Shaping a minibinder against an Oligoflexus VOC family protein

A lone tryptophan marks the binding site on this target, a VOC family protein from Oligoflexus. It lies on a strand beside a helical region rich in methionine.

The target sequence, possibly one domain of the protein: MGTNIKVQTCLWFDSGAEAAAEFYAGLIKNSKVTETIMRDGKPLTVTVNLAGHEVMLLNGGPHFKLTEAASIMAICDDNADADRLYKAFIKNGGTESQCGWLKDRWNVSWQIVPAAFMKMASDKNPEKVARMMEAMMSMKQLDIVKLQKAFDGK

The starting minibinder, 93 residues long: HKKKKKTEEEREKERKRIIKLMILFLKIVKKFLRKNGVPEEEVEKVIASLAKQFVEMLEEMEKNGELDRKEAVAFMFQLMTGMPIKELEKAKQ

Folding the sequences together gives this model.
Amino acid sequence: MGTNIKVQTCLWFDSGAEAAAEFYAGLIKNSKVTETIMRDGKPLTVTVNLAGHEVMLLNGGPHFKLTEAASIMAICDDNADADRLYKAFIKNGGTESQCGWLKDRWNVSWQIVPAAFMKMASDKNPEKVARMMEAMMSMKQLDIVKLQKAFDGK
Amino acid sequence: HKKKKKTEEEREKERKRIIKLMILFLKIVKKFLRKNGVPEEEVEKVIASLAKQFVEMLEEMEKNGELDRKEAVAFMFQLMTGMPIKELEKAKQ
């Protein structure tokens, strides 16, 4: 019997992978810490399932730094969840960027995106889409009410 | 015979929508950079780079036989969220 291929993402942390995994799992619905591998009584890796996606957080030390070249996109059906997630990251040591991007206190890049934005972005009318994109260009946190107003021409 | 004519008409309509969106997006980026005090010479460089990338994307879509407005929007969204952050920080020096 052969084994199936298992694929998961590994993110290199300086330190604090356990705290990060618990923070993510407590913040993102349908998420949980699934495994912790210890070395010398300290967490070496912490694996977290983030709404169905397996991510291993590795306490690898300061050898590598995460960049915006890789990010986790949280697409939120509920706009209240999008707002809650974004604000929780910022309140807990995160740094705002633009267009729903942020970098959390562990240097992981996130995009917090309301699902309604994705629906508007697929509209066939390029002028509606462009107005929405123009409004988005000046936003840090994506504001779906303002995006909808721009889309509608209000 | 008629299917090919109708398919070509739909393809040309989608090409026009994508090109119009690309032009509108370039205007939005240009306005944004100017509003944030980016020198005109750097604005022109950023716009030229984006225009080149849009042309390349459109050519690749046509080579593959499918023009996809959603793919074009996703590409523009990626450029807005990934590339402009670094260009804005660089330009504010």
């Amino acid at each position: 019997m052969g084994t199936n291929i298992k694929v998961q993402t590994c993110l290199w942390f300086d330190s604090g992978a356990e705290a990060a995994a618990e923070f993510y799992a407590g913040l993102i619905k349908n998420s949980k810490v699934t495994e912790t591998i210890m070395r010398d009584g300290k967490p070496l890796t912490v694996t977290v399932n983030l709404a169905g996606h397996e991510v291993m957080l590795l306490n690898g030390g300061p050898h590598f730094k995460l960049t915006e070249a890789a990010s986790i996109m949280a697409i939120c059906d509920d706009n209240a969840d999008a707002d809650r997630l974004y604000k929780a990251f910022i309140k807990n040591g995160g740094t705002e960027s633009q267009c729903g991007w942020l970098k959390d206190r562990w240097n992981v890049s996130w995009q917090i995106v309301p699902a309604a934005f994705m629906k508007m972005a697929s509209d066939k009318n390029p002028e509606k889409v462009a107005r929405m994109m123009e409004a988005m260009m000046s936003m840090k946190q994506l504001d779906i009410v303002k995006l909808q107003k721009a889309f509608d021409g209000k | 015979h008629k299917k090919k004519k109708k398919t070509e008409e739909e393809r040309e309509k989608e090409r026009k929508r994508i090109i119009k969106l690309m032009i509108l997006f370039l205007k939005i980026v240009k306005k944004f950079l100017r509003k944030n005090g980016v020198p005109e010479e750097e604005v022109e460089k950023v716009i030229a780079s984006l225009a080149k990338q849009f042309v390349e994307m459109l050519e690749e879509m046509e080579k593959n036989g499918e023009l996809d407005r959603k793919e074009a929007v996703a590409f523009m969204f990626q450029l807005m969220t990934g590339m402009p952050i670094k260009e804005l920080e660089k330009a504010k020096q």

All structures and shifts in binding described here were computed, and none was measured.

Two binder helices made the starting interface. Helix 1 ran along the target helix from P126 to M137, while helix 3 reached target F117, the stretch from A121 to K124, and the tryptophan, W101. A script chose the changes, and each mutant was built on and compared with the incumbent, meaning the best design so far. Changes always refer to binder residues.

F32G was predicted to weaken binding. The phenylalanine on helix 1 had rested against target M137, and the mutant could not be placed reliably on the target. Glycine removes the whole side chain and favors helices poorly, so lost packing and a looser helix were both plausible causes.

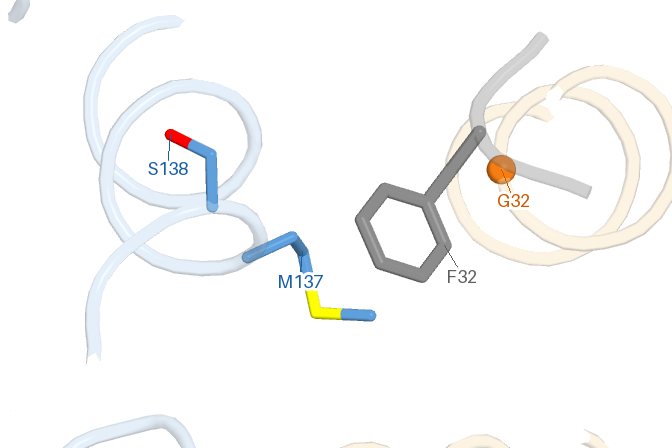
Binder change F32G near target M137 and S138, with the old side chain in gray, the new in orange and target residues in blue. Here and below, any dashes link polar atoms that lie close in one sampled model; the text counts only contacts that most of the models share.

L24I scored below the incumbent. On helix 1, the leucine had touched target P126 and A130, and no dependable arrangement emerged for its replacement. Isoleucine has the same size and greasiness but branches closer to the backbone, which suggested that shape mattered here.

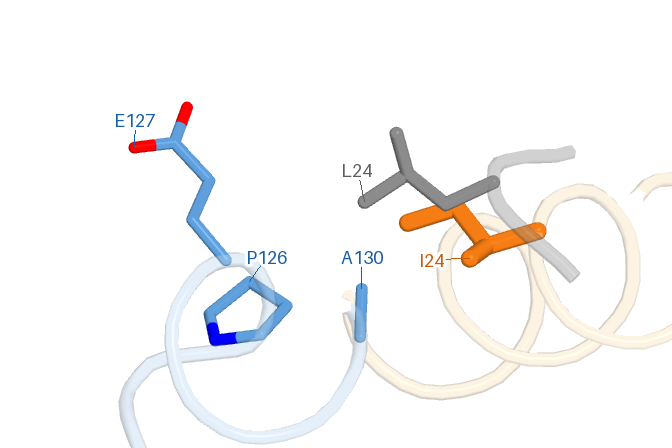
Binder change L24I beside target P126, E127 and A130.

R17W+I28M+T81W gave a large predicted loss. Binder R17 had only grazed target K124 and P126, binder I28 had lain against target A130 and E134, and T81 on helix 3 had touched target C99 and hydrogen bonded to W101. Tryptophan may have been too bulky for the threonine's place, but the new complex was uncertain and no single change could be blamed.

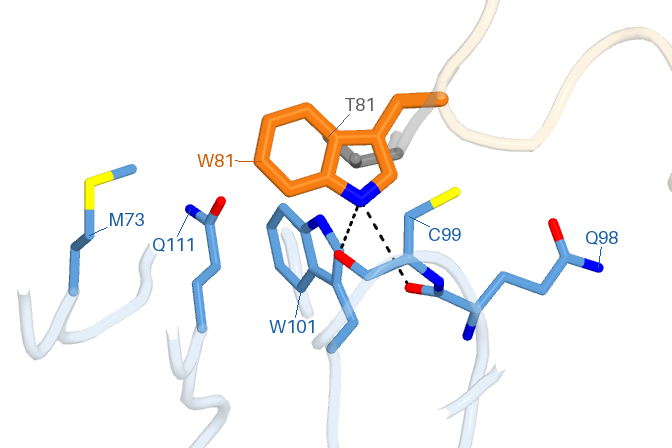
Binder change T81W with target Q98, C99 and W101.

With I28P+F32T+F77I, predicted affinity fell sharply. The two helix 1 residues had covered target A130, E134 and M137, while F77 on helix 3 had met target F117 and M136. The new contacts could not be trusted. Proline probably disrupted helix 1, and losing two aromatic rings may have compounded the damage.

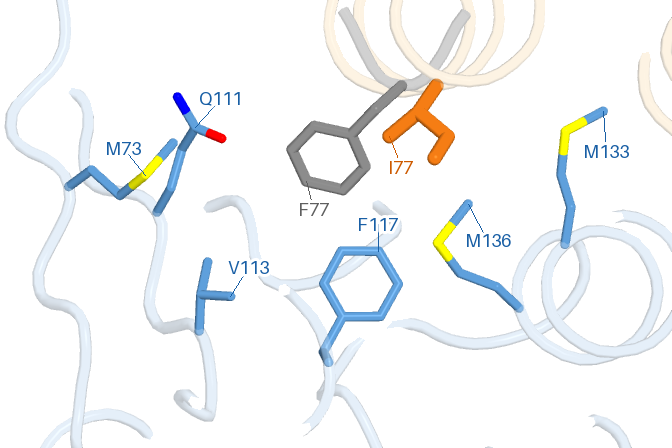
Binder change F77I facing target F117, M133 and M136.

K20R+L21F+I28E was predicted to be very damaging. Binder K20 had formed a salt bridge with target E127, and binder L21 had sat against target P126 and V129. No convincing binding geometry remained. One possible cause was the glutamate at binder position 28, which put a negative charge where isoleucine had touched target E134.

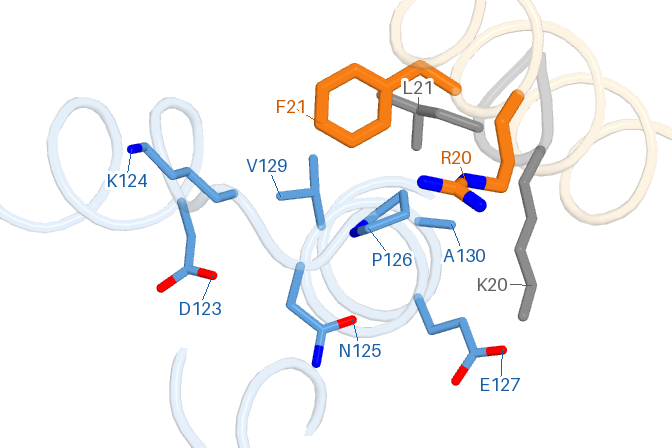
Binder changes L21F and K20R near target P126, E127 and V129.

F25L was predicted to strengthen binding and became the incumbent. This helix 1 position contacted target M133 both before and after, so the contacts alone did not explain the gain. Perhaps the smaller leucine fitted against the methionine more comfortably than a rigid ring.

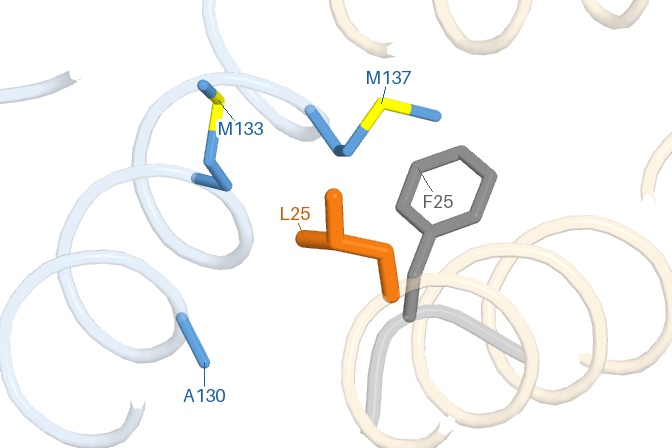
Binder change F25L with target A130, M133 and M137.

L24E scored far below the new incumbent. Where leucine had touched target P126, E127 and A130, glutamate kept only A130. It likely gave up nonpolar packing while bringing a like charge toward target E127. Together with L24I, this pointed to a need for both leucine's shape and its hydrophobicity.

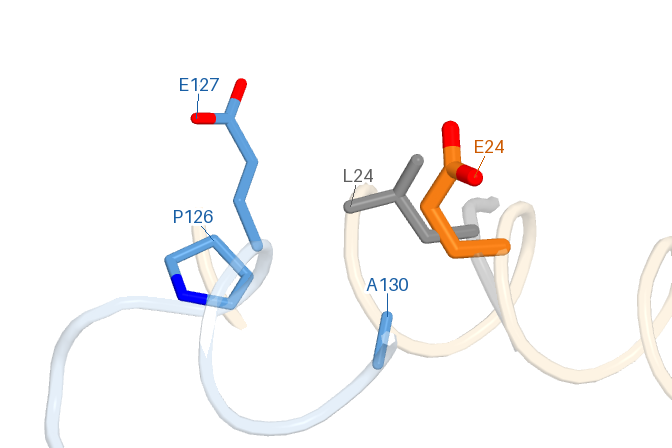
Binder change L24E beside target P126, E127 and A130.

K20L+F32L+F77Y brought a predicted loss. Binder L20 still touched target P126 but could not form the salt bridge to E127. Binder L32 kept target M137, and binder Y77 kept target F117, M133 and M136. Elsewhere, binder R69 lost its hydrogen bond to the backbone of target D123. The missing polar interactions offered one explanation, and a tyrosine hydroxyl in greasy surroundings another.

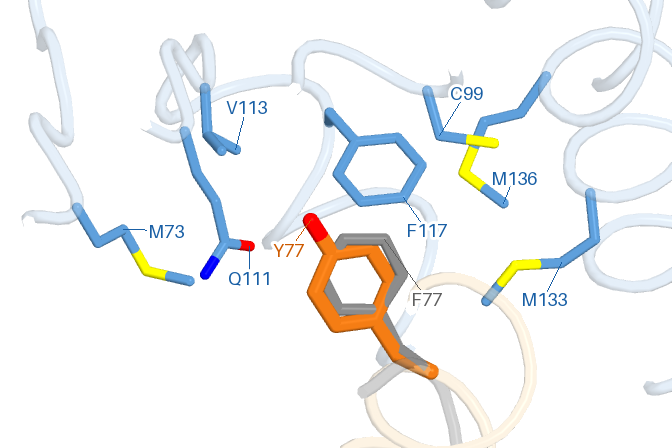
Binder change F77Y facing target F117, M133 and M136.

With F77W, predicted affinity rose, and the change joined F25L in the incumbent. Phenylalanine had contacted target F117, M133 and M136. Tryptophan kept F117 and M136 and, although M133 dropped out in this model, reached M73 and V113 on the target's strands. The larger ring system apparently filled more of the hydrophobic space between helices and sheet.

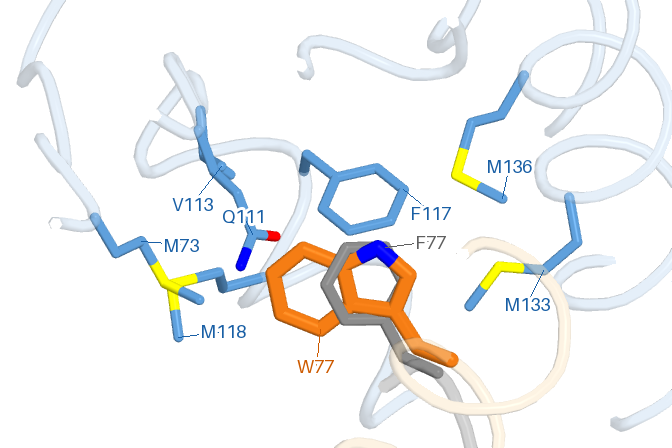
Binder change F77W among target M73, V113, F117 and M136.

K20V+I28V+K70D was predicted to weaken binding. Binder V20 lost the salt bridge to target E127, and the shorter binder V28 kept target E134 but lost A130. On helix 3, D70 hydrogen bonded to target S122, where lysine had simply rested. Nearby packing also shifted, with binder L25 gaining target A130 and binder M80 losing target M133. The new hydrogen bond seemingly did not cover the losses.

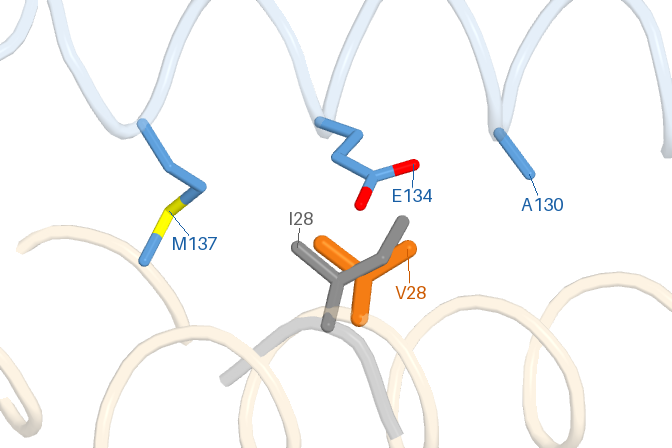
Binder change I28V near target A130, E134 and M137.

L25F+I28R+M80Y produced a steep fall in predicted affinity. Binder R28 gained target R131 and a salt bridge to E134, but binder K31 lost its own bridge to that glutamate. Binder Y80 traded target M133 for C99 and hydrogen bonded to the backbone of target M137. Binder F25 still touched target M133 but undid an earlier gain, and binder L21 lost target P126. The bulkier residues may have displaced helix 1, so that new contacts came at the expense of existing ones.

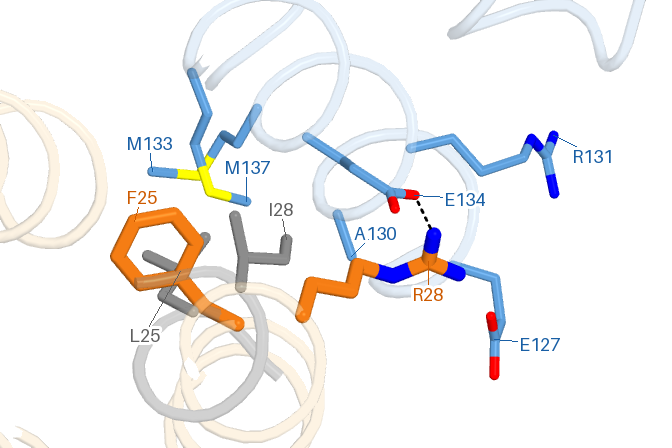
Binder changes I28R and L25F with target A130, R131, M133 and E134.

K20H+L21I+I28Y scored far below the incumbent. The original helix 1 residues had covered target P126, E127, V129, A130 and E134, and the mutant's placement was too uncertain to interpret. Mostly neutral histidine would be a poor substitute in a salt bridge, and tyrosine might have crowded the target helix.

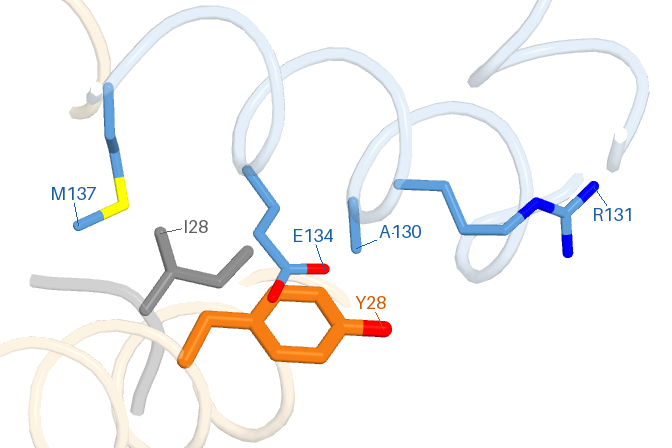
Binder change I28Y beside target A130, R131 and E134.

K31Y+T81K+E89R was predicted to weaken binding greatly. Binder K31 had paired with target E134, binder T81 had nestled against target C99 and M136, and binder E89 had sat near the like charge of target E68. Modelling gave no reliable complex. Plausible costs were the loss of the charge at position 31 and a long, charged lysine on a largely nonpolar patch.

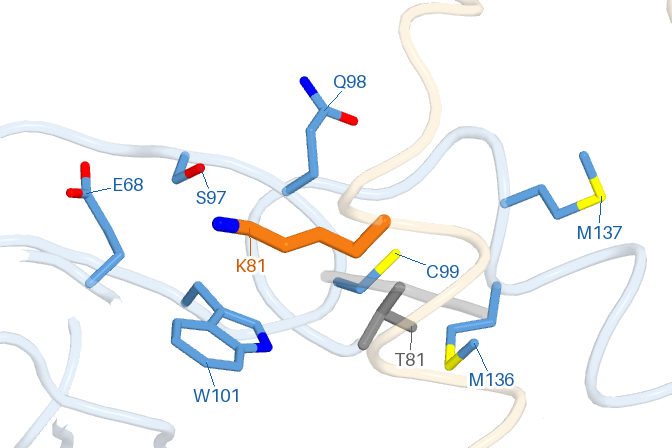
Binder change T81K with target C99, W101 and M136.

K31R+P84I+E89R gave a large predicted gain, and all three changes were carried forward. Binder R31 preserved the salt bridge to target E134, and I84 on helix 3 touched target M137 as proline had. Binder R89 turned a repulsion with target E68 into a salt bridge. Binder I28 and V29 also picked up target M137, and binder L88 took over target Q98 from binder I85.

The charge reversal was an appealing explanation, and removing proline may have steadied helix 3, but neither was tested alone. E89R had also been in the preceding mutant, a reminder that a combination's result says little about each member.

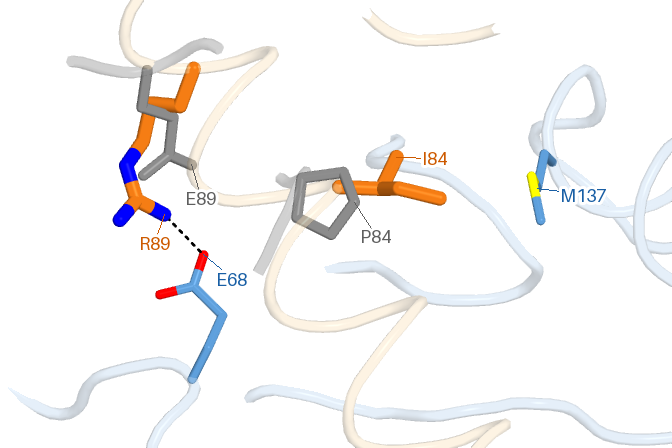
Binder changes E89R and P84I with target E68 and M137.

V29L+K30R+R69S left predicted affinity essentially unchanged, and the incumbent stayed. Binder position 29 kept touching target M137, and position 30 had no lasting partner either way. Binder S69 gave up arginine's hydrogen bonds to the backbone of target S122 and D123, along with its contact with K124. Either those were worth little, or new packing elsewhere, such as binder F32 against target S138, made up for them.

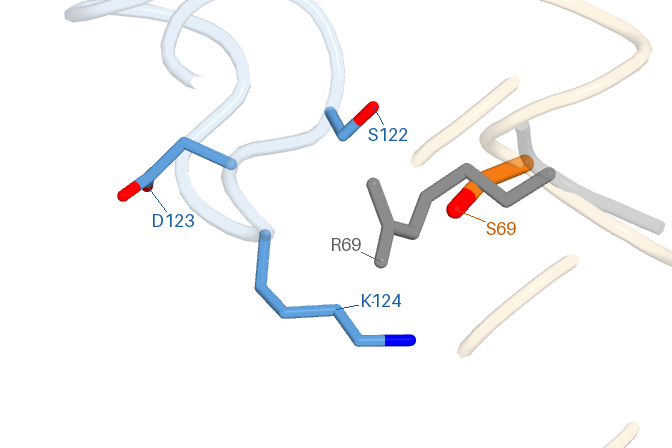
Binder change R69S near target S122, D123 and K124.

K20R+W77L+Q78T was predicted to be severely damaging. Binder R20 retained target P126 and the salt bridge to E127. Binder L77 held target F117, M133 and M136 but lost M73, V113 and M118, all of which tryptophan had reached in the incumbent. Binder T78 lost glutamine's hydrogen bond to target Q111. The two shortened helix 3 side chains were therefore the likelier causes.

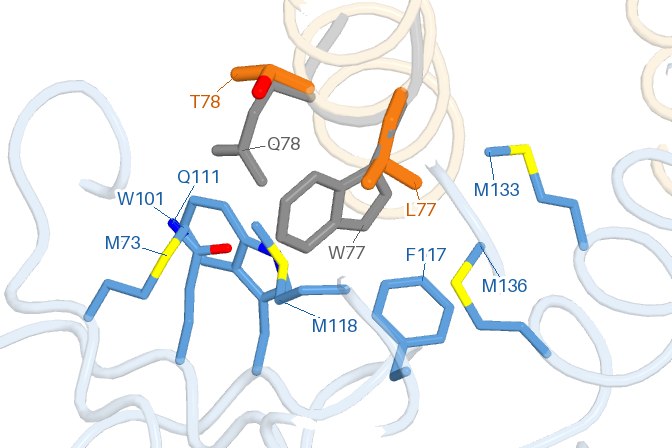
Binder changes W77L and Q78T among target M73, Q111, F117 and M118.

The best design overall was F25L+K31R+F77W+P84I+E89R, which had a confidently modelled interface and scored far above the start in predicted binding.

Its sequence: HKKKKKTEEEREKERKRIIKLMILLLKIVKRFLRKNGVPEEEVEKVIASLAKQFVEMLEEMEKNGELDRKEAVAFMWQLMTGMIIKELRKAKQ

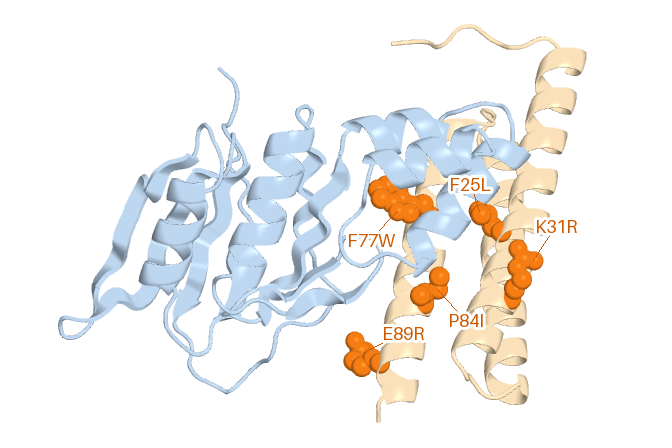
The whole final complex, with the target in pale blue, the binder in pale orange and side chains that differ from the start as orange spheres.

The predictions favored a large aromatic anchor on binder helix 3, with W77 reaching the hollow lined by target M73, V113, F117 and M136. On binder helix 1 they favored leucine at 24 and 25, against target P126, A130 and M133, and phenylalanine over glycine at 32, against target M137. Single changes supported each of these. Binder L21, I28, Q78 and T81 also looked worth keeping, though they were only ever replaced in combinations.

Around that nonpolar core, the favored design answered the target's glutamates with positive charges: binder K20 for target E127, binder R31 for target E134, and binder R89 for target E68. It also carried isoleucine instead of proline at 84, while binder R69 appeared replaceable. The predictions argued against glycine at binder position 32, early branching or negative charge at 24, and phenylalanine at 25. Less directly, they argued against proline, charge or extra bulk at 28, large residues at 81, neutral ones at 20 and 31, and a smaller side chain at 77.